Designing a minibinder for TATA-box-binding protein

The target is eukaryotic TATA-box-binding protein: MASTAMASTAKAAPKASTINPETWSHPSGVVPTIQNVVATCNLGNKLKLQELSKRAKNTEYKPKRFAAVVMRIRDPKTTALIFSSGKMVCTGAKTEENSRYAARKYANMINKLDMEGVKITLSDFKIQNMVASCNVEFSIMLEKLAVDHSSFCVYEPEVFPGLVYKMNSPKIVLLIFVSGKIVLTGAKSRAQIYEAFEKIYDVLLLFRKG

The starting design is: NKEEENIKEGLMALGVDEAKKEFRRLKRKGVKDRDEILEALAITVAIHAGKYADADDVFKAAKDVYEELK

This is the structural model for those sequences.
Amino acid sequence: MASTAMASTAKAAPKASTINPETWSHPSGVVPTIQNVVATCNLGNKLKLQELSKRAKNTEYKPKRFAAVVMRIRDPKTTALIFSSGKMVCTGAKTEENSRYAARKYANMINKLDMEGVKITLSDFKIQNMVASCNVEFSIMLEKLAVDHSSFCVYEPEVFPGLVYKMNSPKIVLLIFVSGKIVLTGAKSRAQIYEAFEKIYDVLLLFRKG
Amino acid sequence: NKEEENIKEGLMALGVDEAKKEFRRLKRKGVKDRDEILEALAITVAIHAGKYADADDVFKAAKDVYEELK
């Protein structure tokens, strides 16, 4: 019988709840890079979008195309989708902190327009999605991966030359390409991205080309 | 849910616009391989659409951009 110390060395990969995103690293040297943070919030009032687009600079409003005012700022470089309900989507930030900061900037800008009967606040700020990408720096046998992990994978190379991997824990969708490039989407935190990467890397190694 | 569908529409439109820019960049760099281009376009759309679009929507958008600009 193995000693207690030997038994305790067989440990599962750490879960997102135990990962410190500030010190995390991977033996491969690969670190997934946050490419986009999408957040939602509420401006506290309904908005007349035509009036908003006329008063604010750096806006676009084409209601036949879709029913939101598009507003942009350069620092942090982001885009806001502003709906008549007062809901706002902030996208384009590369950190959670910059997403929140940008959302406050948009709210302040809209409030300064001083639209009659409209008081702008910022409430219910929530990170909805973080998207990361990385390159494992080796090619991947996608067909074999899809066969061996068929319950997680959708791979139809005649339709599109990329594999969809639906990971359950953490609940992350990965787009995996022959080149070794990977997109990780659906995360709510960097820790979830890192956990998903740890798990997928071990799988990808089994299907490395060459 | 209609509100999530509106968000998806907006984020997909932003992603498509960025994918068109990416395609033009790849053409200027002389990239010609169809699969390499489609990969770059899908990554671009996925980055902007996030969880709001499933992979079928992302892949279709990438193919549509490719066919429009090739």

Every structure described here, and every gain, loss or tie in binding, is a computed estimate rather than a measurement.

Round 1. The template, meaning the best design so far, is at first the starting design. Its E39, in helix 2, lies against target F177 and hydrogen-bonds to target S179. Does E39→F represent an improvement in predicted binding? Result: No, a regression. The variant cannot be placed on the target with confidence. Phenylalanine might seem a good partner for F177, but it cannot keep the hydrogen bond, and that loss may matter more.

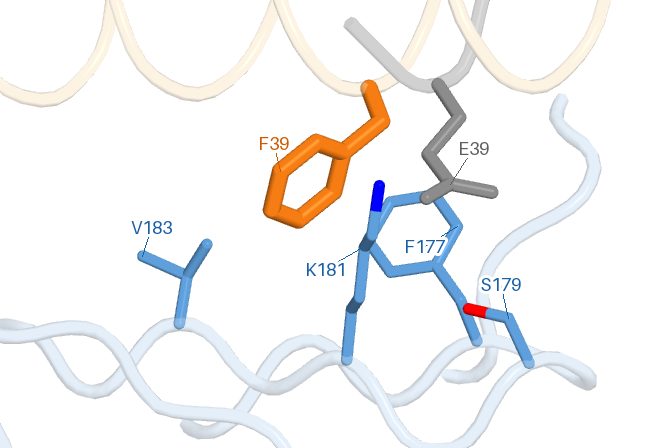
E39→F beside target F177, S179, K181 and V183, with the old side chain gray, the new one orange and target residues blue. These views use one predicted model apiece and draw its polar contacts as dashes; only those that persist from model to model count as bonds in the text.

Round 2. Binder A46, also in helix 2, just grazes target V131, L175 and V183. Is the A46→M variant predicted to bind better than the template, worse, or the same? Result: Worse. No dependable binding position emerges. Although methionine suits such greasy neighbors chemically, there may be too little room for its length.

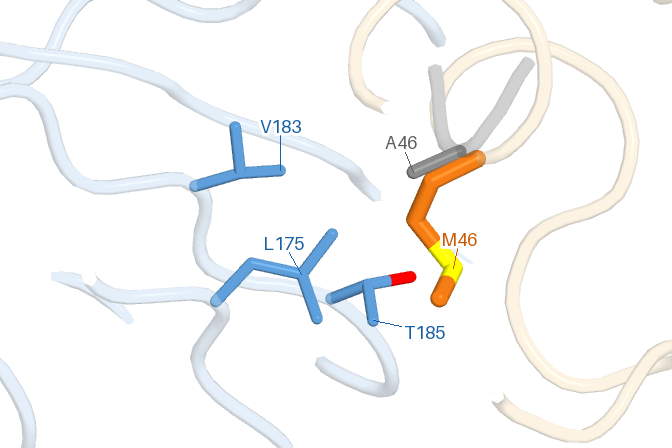
A46→M with target L175, V183 and T185.

Round 3. Binder E39, with its contact to target F177 and hydrogen bond to S179, is replaced again. Would E39→Y be preferred over the template for engaging the target? Result: No, the template is predicted to bind better. The variant's placement is uncertain. Tyrosine can hydrogen-bond yet fares poorly like phenylalanine, suggesting that the site favors glutamate's charge or slimmer shape.

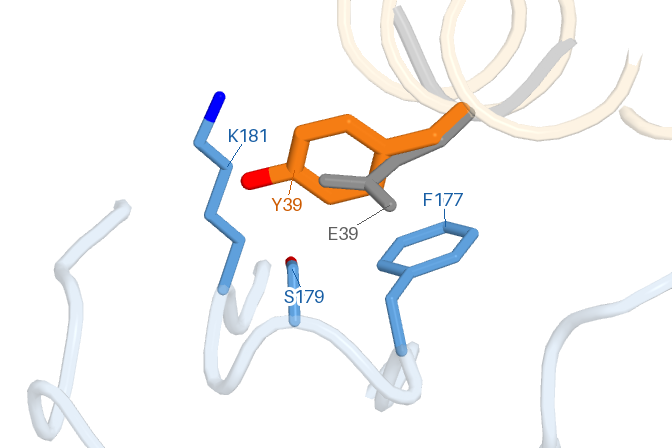
E39→Y laid onto the template's pose, with target F177, S179 and K181.

Round 4. Binder A13, in helix 1, makes only glancing contact with target R65. With A13→G, is predicted binding tightened or loosened? Result: Tightened, and by a wide margin, so this variant becomes the template. G13 has no lasting contact with the target, and the contacts do not explain the gain. Glycine usually destabilizes a helix, but removing the methyl group here may let the binder settle more comfortably beside the R65 loop.

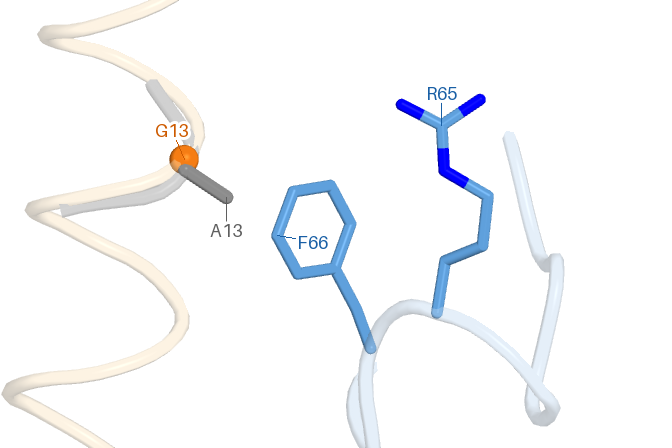
A13→G near target R65 and F66.

Round 5. Binder N6, in helix 1, rests against target F83. Does N6→L improve predicted binding? Result: No, it is a large regression. L6 turns up beside target P161 and F177, on another part of the surface. The salt bridges from binder E3 to target K87 and from binder E39 to target K181 disappear, as does the contact of binder I47 with target V131. The added hydrophobic side chain may encourage a different, poorer seating.

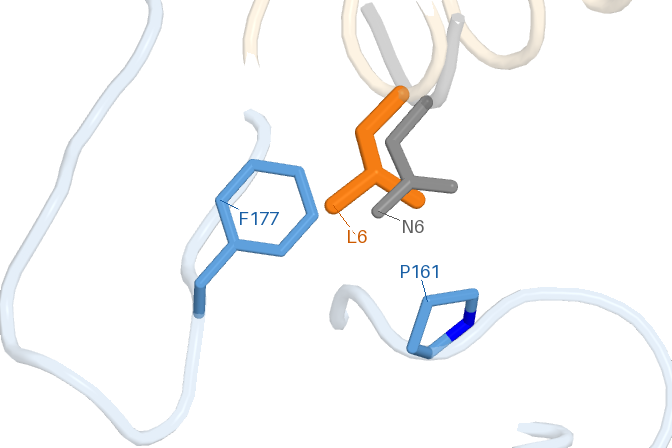
N6→L with target P161 and F177, the template laid onto the variant's pose.

Round 6. Binder A46 still sits in light contact with target V131, L175 and V183. Is A46→I expected to bind better than the template, worse, or the same? Result: Much worse. The binder adopts a different pose, in which I46 meets target L81 and V89. As with methionine, the likely trouble is size: a branched side chain may not fit where alanine sits.

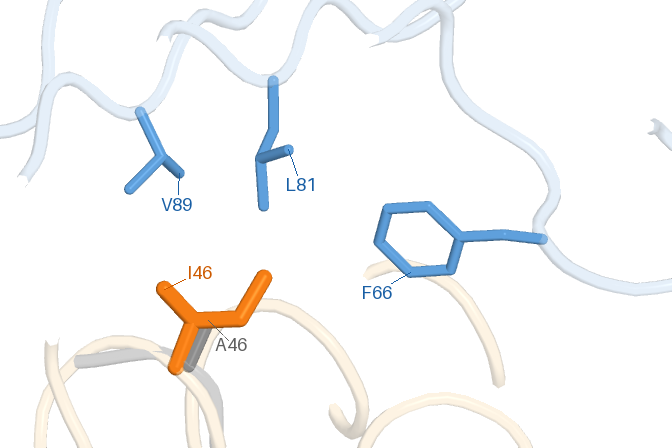
A46→I with target F66, L81 and V89, the template laid onto the variant's pose.

Round 7. Binder D35, in helix 2, leans on target P161. Would D35→N be preferred over the template? Result: Yes, it is predicted to bind better, and the new template carries both A13→G and D35→N. N35 touches the same proline, so no new contact accounts for the gain. Asparagine keeps aspartate's size without its charge, which plausibly costs less beside a nonpolar ring.

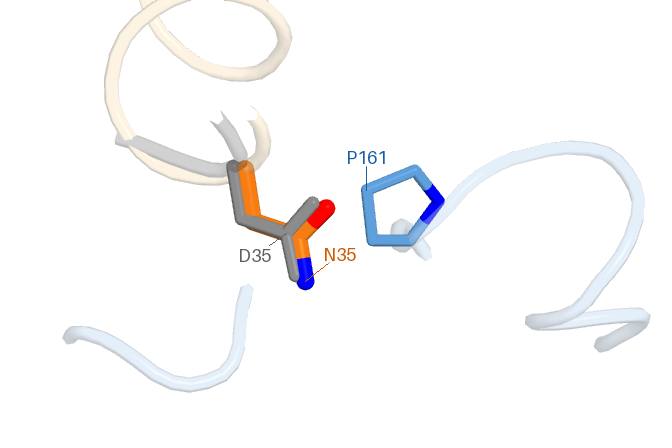
D35→N next to target P161.

Round 8. Binder I47, in helix 2, nestles against target Q35 and V131 and makes a backbone hydrogen bond with target N36. With I47→S, is modelled binding tightened or loosened? Result: Loosened considerably. The backbone bond survives, but the side-chain packing is gone. Binder E39 gains contact with target K181, while binder L38 loses target P161. Serine is probably too small and polar to cover the surface that isoleucine buries.

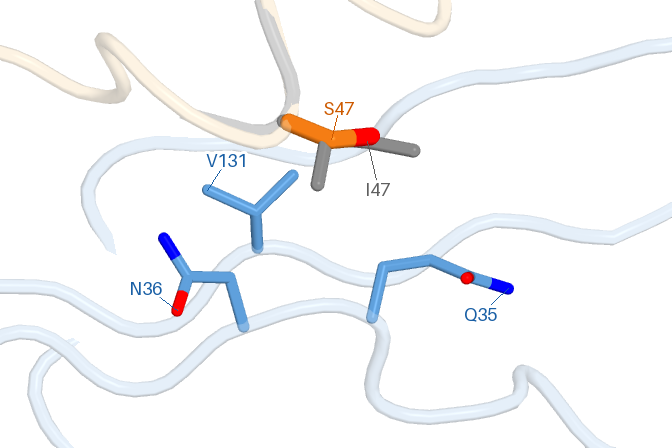
I47→S with target Q35, N36 and V131.

Round 9. Binder F59, in helix 3, fits among target F160, G162, V164 and L175. Does F59→S represent an improvement in predicted binding? Result: No, a severe regression. The prediction finds no convincing way to dock the variant. Exchanging a broad ring for a small polar group presumably leaves this hydrophobic patch unfilled.

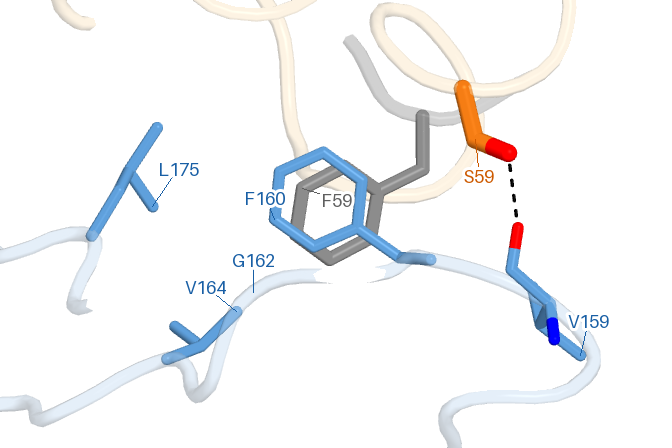
F59→S among target V159, F160, G162, V164 and L175.

Round 10. Binder N6 still lies against target F83, in a template that now includes N35. On this background, is N6→L predicted to be better, worse, or the same? Result: Much worse. This time L6 stays on F83, but binder L38 loses target P161, binder F59 loses target G162, and the backbone hydrogen bond between binder K51 and target N129 breaks. Leucine is disfavored on both backgrounds, perhaps because it disturbs how the whole binder sits.

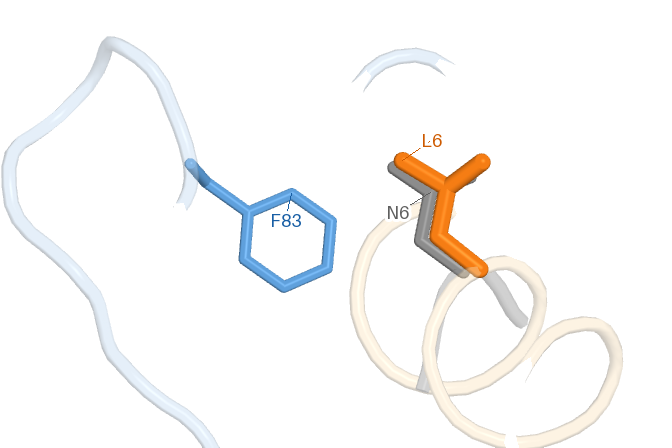
N6→L beside target F83.

Round 11. Binder E9, in helix 1, brushes target R65 and F66. Would E9→W be preferred over the template for engaging the target? Result: No, the template is predicted to bind far better. The variant has no reliable docked position. Tryptophan may crowd this loop, and it also removes a negative charge that could complement R65.

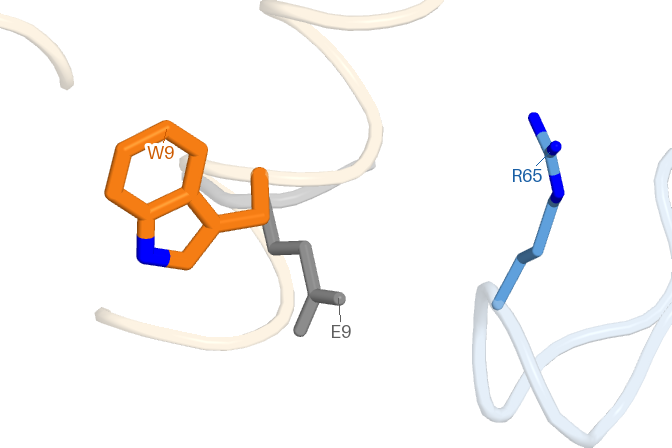
E9→W near target R65.

Round 12. Binder D17, in helix 1, forms a salt bridge with target R65 in the starting design but only skims it in the template. With D17→N, is predicted binding tightened or loosened? Result: Seemingly neither, and the template keeps D17. N17 makes no persistent target contact, which suggests that the charge here contributes little in the current arrangement.

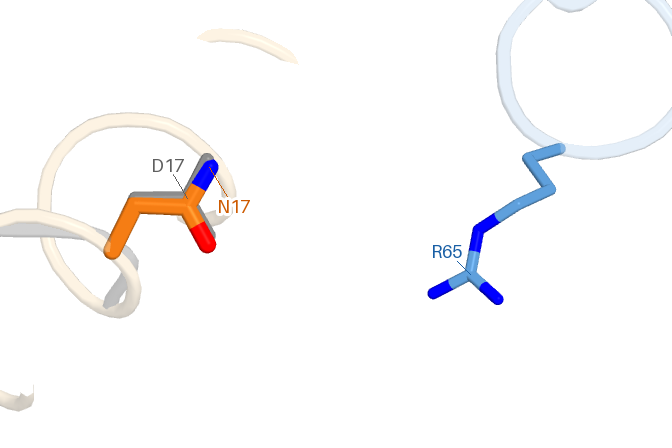
D17→N near target R65.

Round 13. Binder A46 lies just within reach of target V131, L175, V183 and T185. Does A46→T improve predicted binding? Result: No, it is a large regression. T46 presses more fully against L175, V183 and T185, but binder F59 loses target G162. Taken with methionine and isoleucine, this suggests that even modest extra bulk props the surfaces apart. Closer contact at one position need not make a better interface.

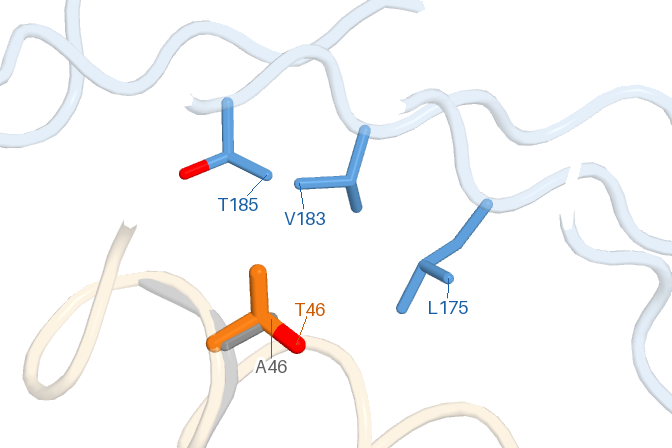
A46→T with target L175, V183 and T185.

Round 14. Binder F59 again starts out against target F160, G162, V164 and L175. Is F59→L expected to bind better than the template, worse, or the same? Result: Much worse. As with serine, the binder's position cannot be trusted. Hydrophobicity alone is apparently insufficient, and the patch seems to need the reach and flat face of the ring.

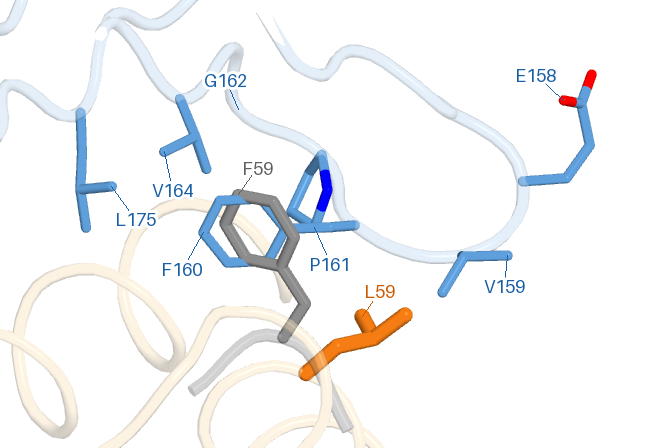
F59→L with nearby target residues including F160, G162, V164 and L175.

Round 15. Binder N35 rests on target P161. Would N35→E be preferred over the template? Result: No, the template is predicted to bind far better. The binder takes a different pose, and E35 holds no consistent contact with the target. Both acidic residues seen here fare worse than asparagine, supporting the idea that negative charge is unwelcome, though glutamate's extra length may also matter.

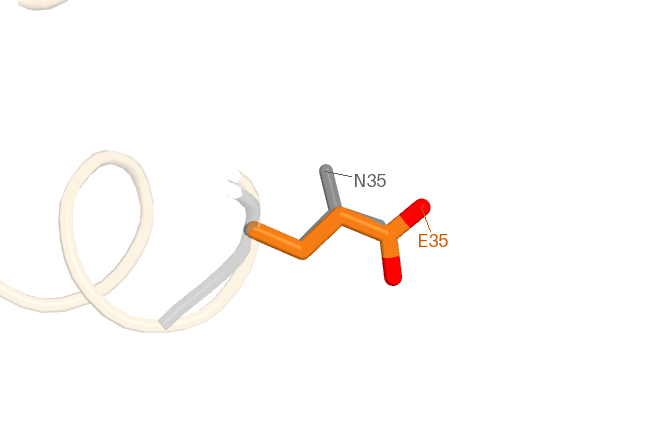
N35→E with the template laid onto the variant's pose and no target residue close enough to draw.

Round 16. Binder A42, in helix 2, tucks against target F160 and F177. With A42→I, is computed binding tightened or loosened? Result: Loosened, and greatly. I42 keeps both rings and adds target P161, while binder A55 gains target F160 and binder F59 gains target V159 and P161. However, binder N35 loses P161, and binder L38 loses both F160 and P161. The larger side chain seems to displace its neighbors from this target loop.

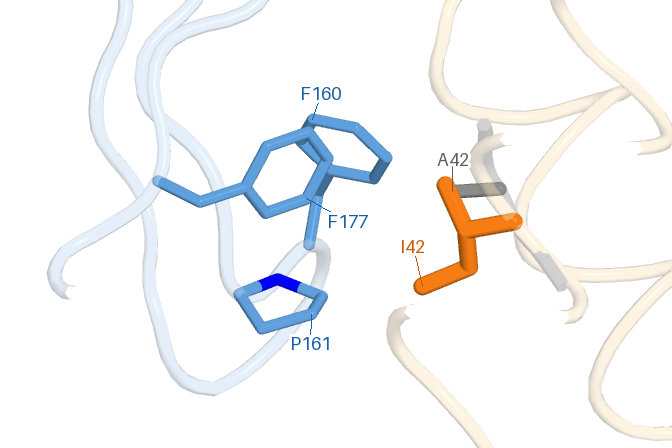
A42→I with target F160, P161 and F177.

Round 17. Binder I7, in helix 1, sits against target V89. Does I7→L represent an improvement in predicted binding? Result: No, a large regression. L7 still touches V89, but binder E39 loses its salt bridge to target K181, and binder K51 loses hydrogen bonds to target Q128 and N129. Since the two side chains are isomers, the different branching probably nudges the binder enough to break distant polar contacts.

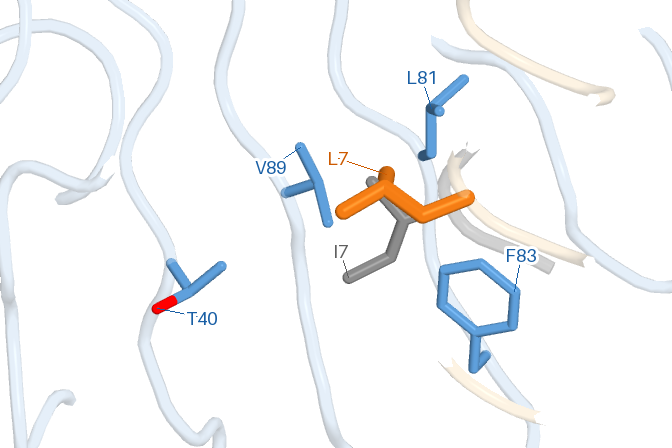
I7→L with target T40, L81, F83 and V89.

Round 18. Binder L38, in helix 2, lies across target F160 and P161. Is L38→I predicted to bind better than the template, worse, or the same? Result: Much worse. No credible bound arrangement is found. Isoleucine branches closer to the backbone, which may spoil the fit against this loop or within the binder's own helix.

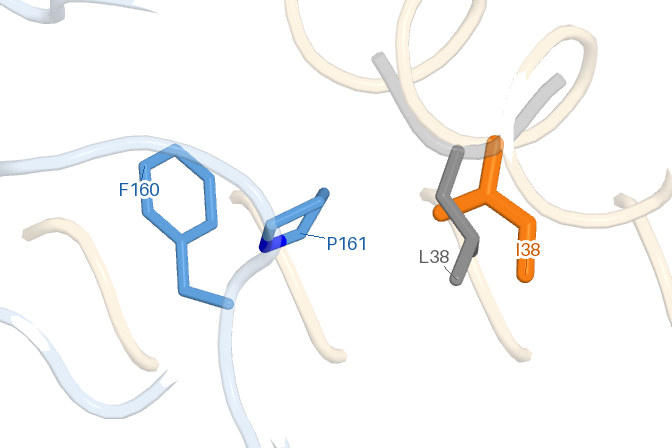
L38→I beside target F160 and P161.

The best design overall carries A13→G and D35→N. It is predicted to bind far better than the starting design, with a confidently modelled interface.

Its sequence is: NKEEENIKEGLMGLGVDEAKKEFRRLKRKGVKDRNEILEALAITVAIHAGKYADADDVFKAAKDVYEELK

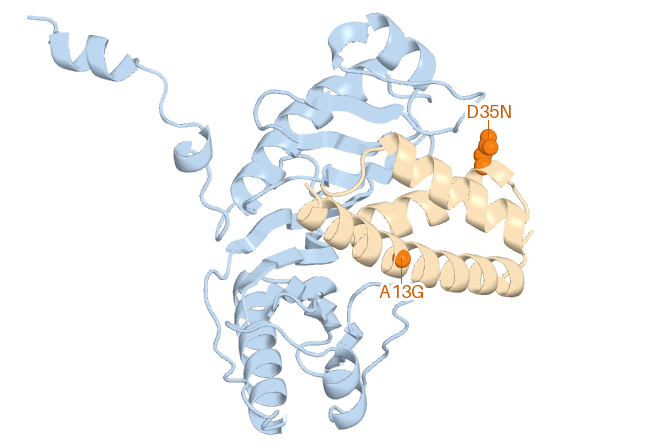
The whole final complex, with the target pale blue, the binder pale orange and the changed positions shown as orange spheres.

What does this target want from a binder? The predictions favor closely fitted hydrophobic side chains over its strands and the F160 loop. That means an aromatic ring at binder 59 for target F160, V164 and L175, leucine at 38 for target F160 and P161, isoleucine at 47 for target Q35 and V131, and isoleucine at 7 for target V89. Binder L11, L14 and I43 extend this surface in the model, though they are not varied.

Among polar positions, the predictions favor glutamate at binder 39, which reaches target S179 and K181, asparagine at 6 beside target F83, and neutral asparagine at 35 beside target P161. Binder E3, K51 and K63 add untested polar links to target K87, Q128 and the V159 backbone, respectively. Small residues are preferred where space appears tight: alanine at binder 42 and 46, and glycine at 13. Binder 17 accepts aspartate or asparagine about equally.

The predictions argue against enlarging binder 42 or 46, shrinking 47 or 59, putting an acid at 35 or leucine at 6, and adding aromatic bulk at 9 or 39. Even exchanging leucine and isoleucine at 7 or 38 is predicted to be costly, so shape appears to matter here as much as hydrophobicity.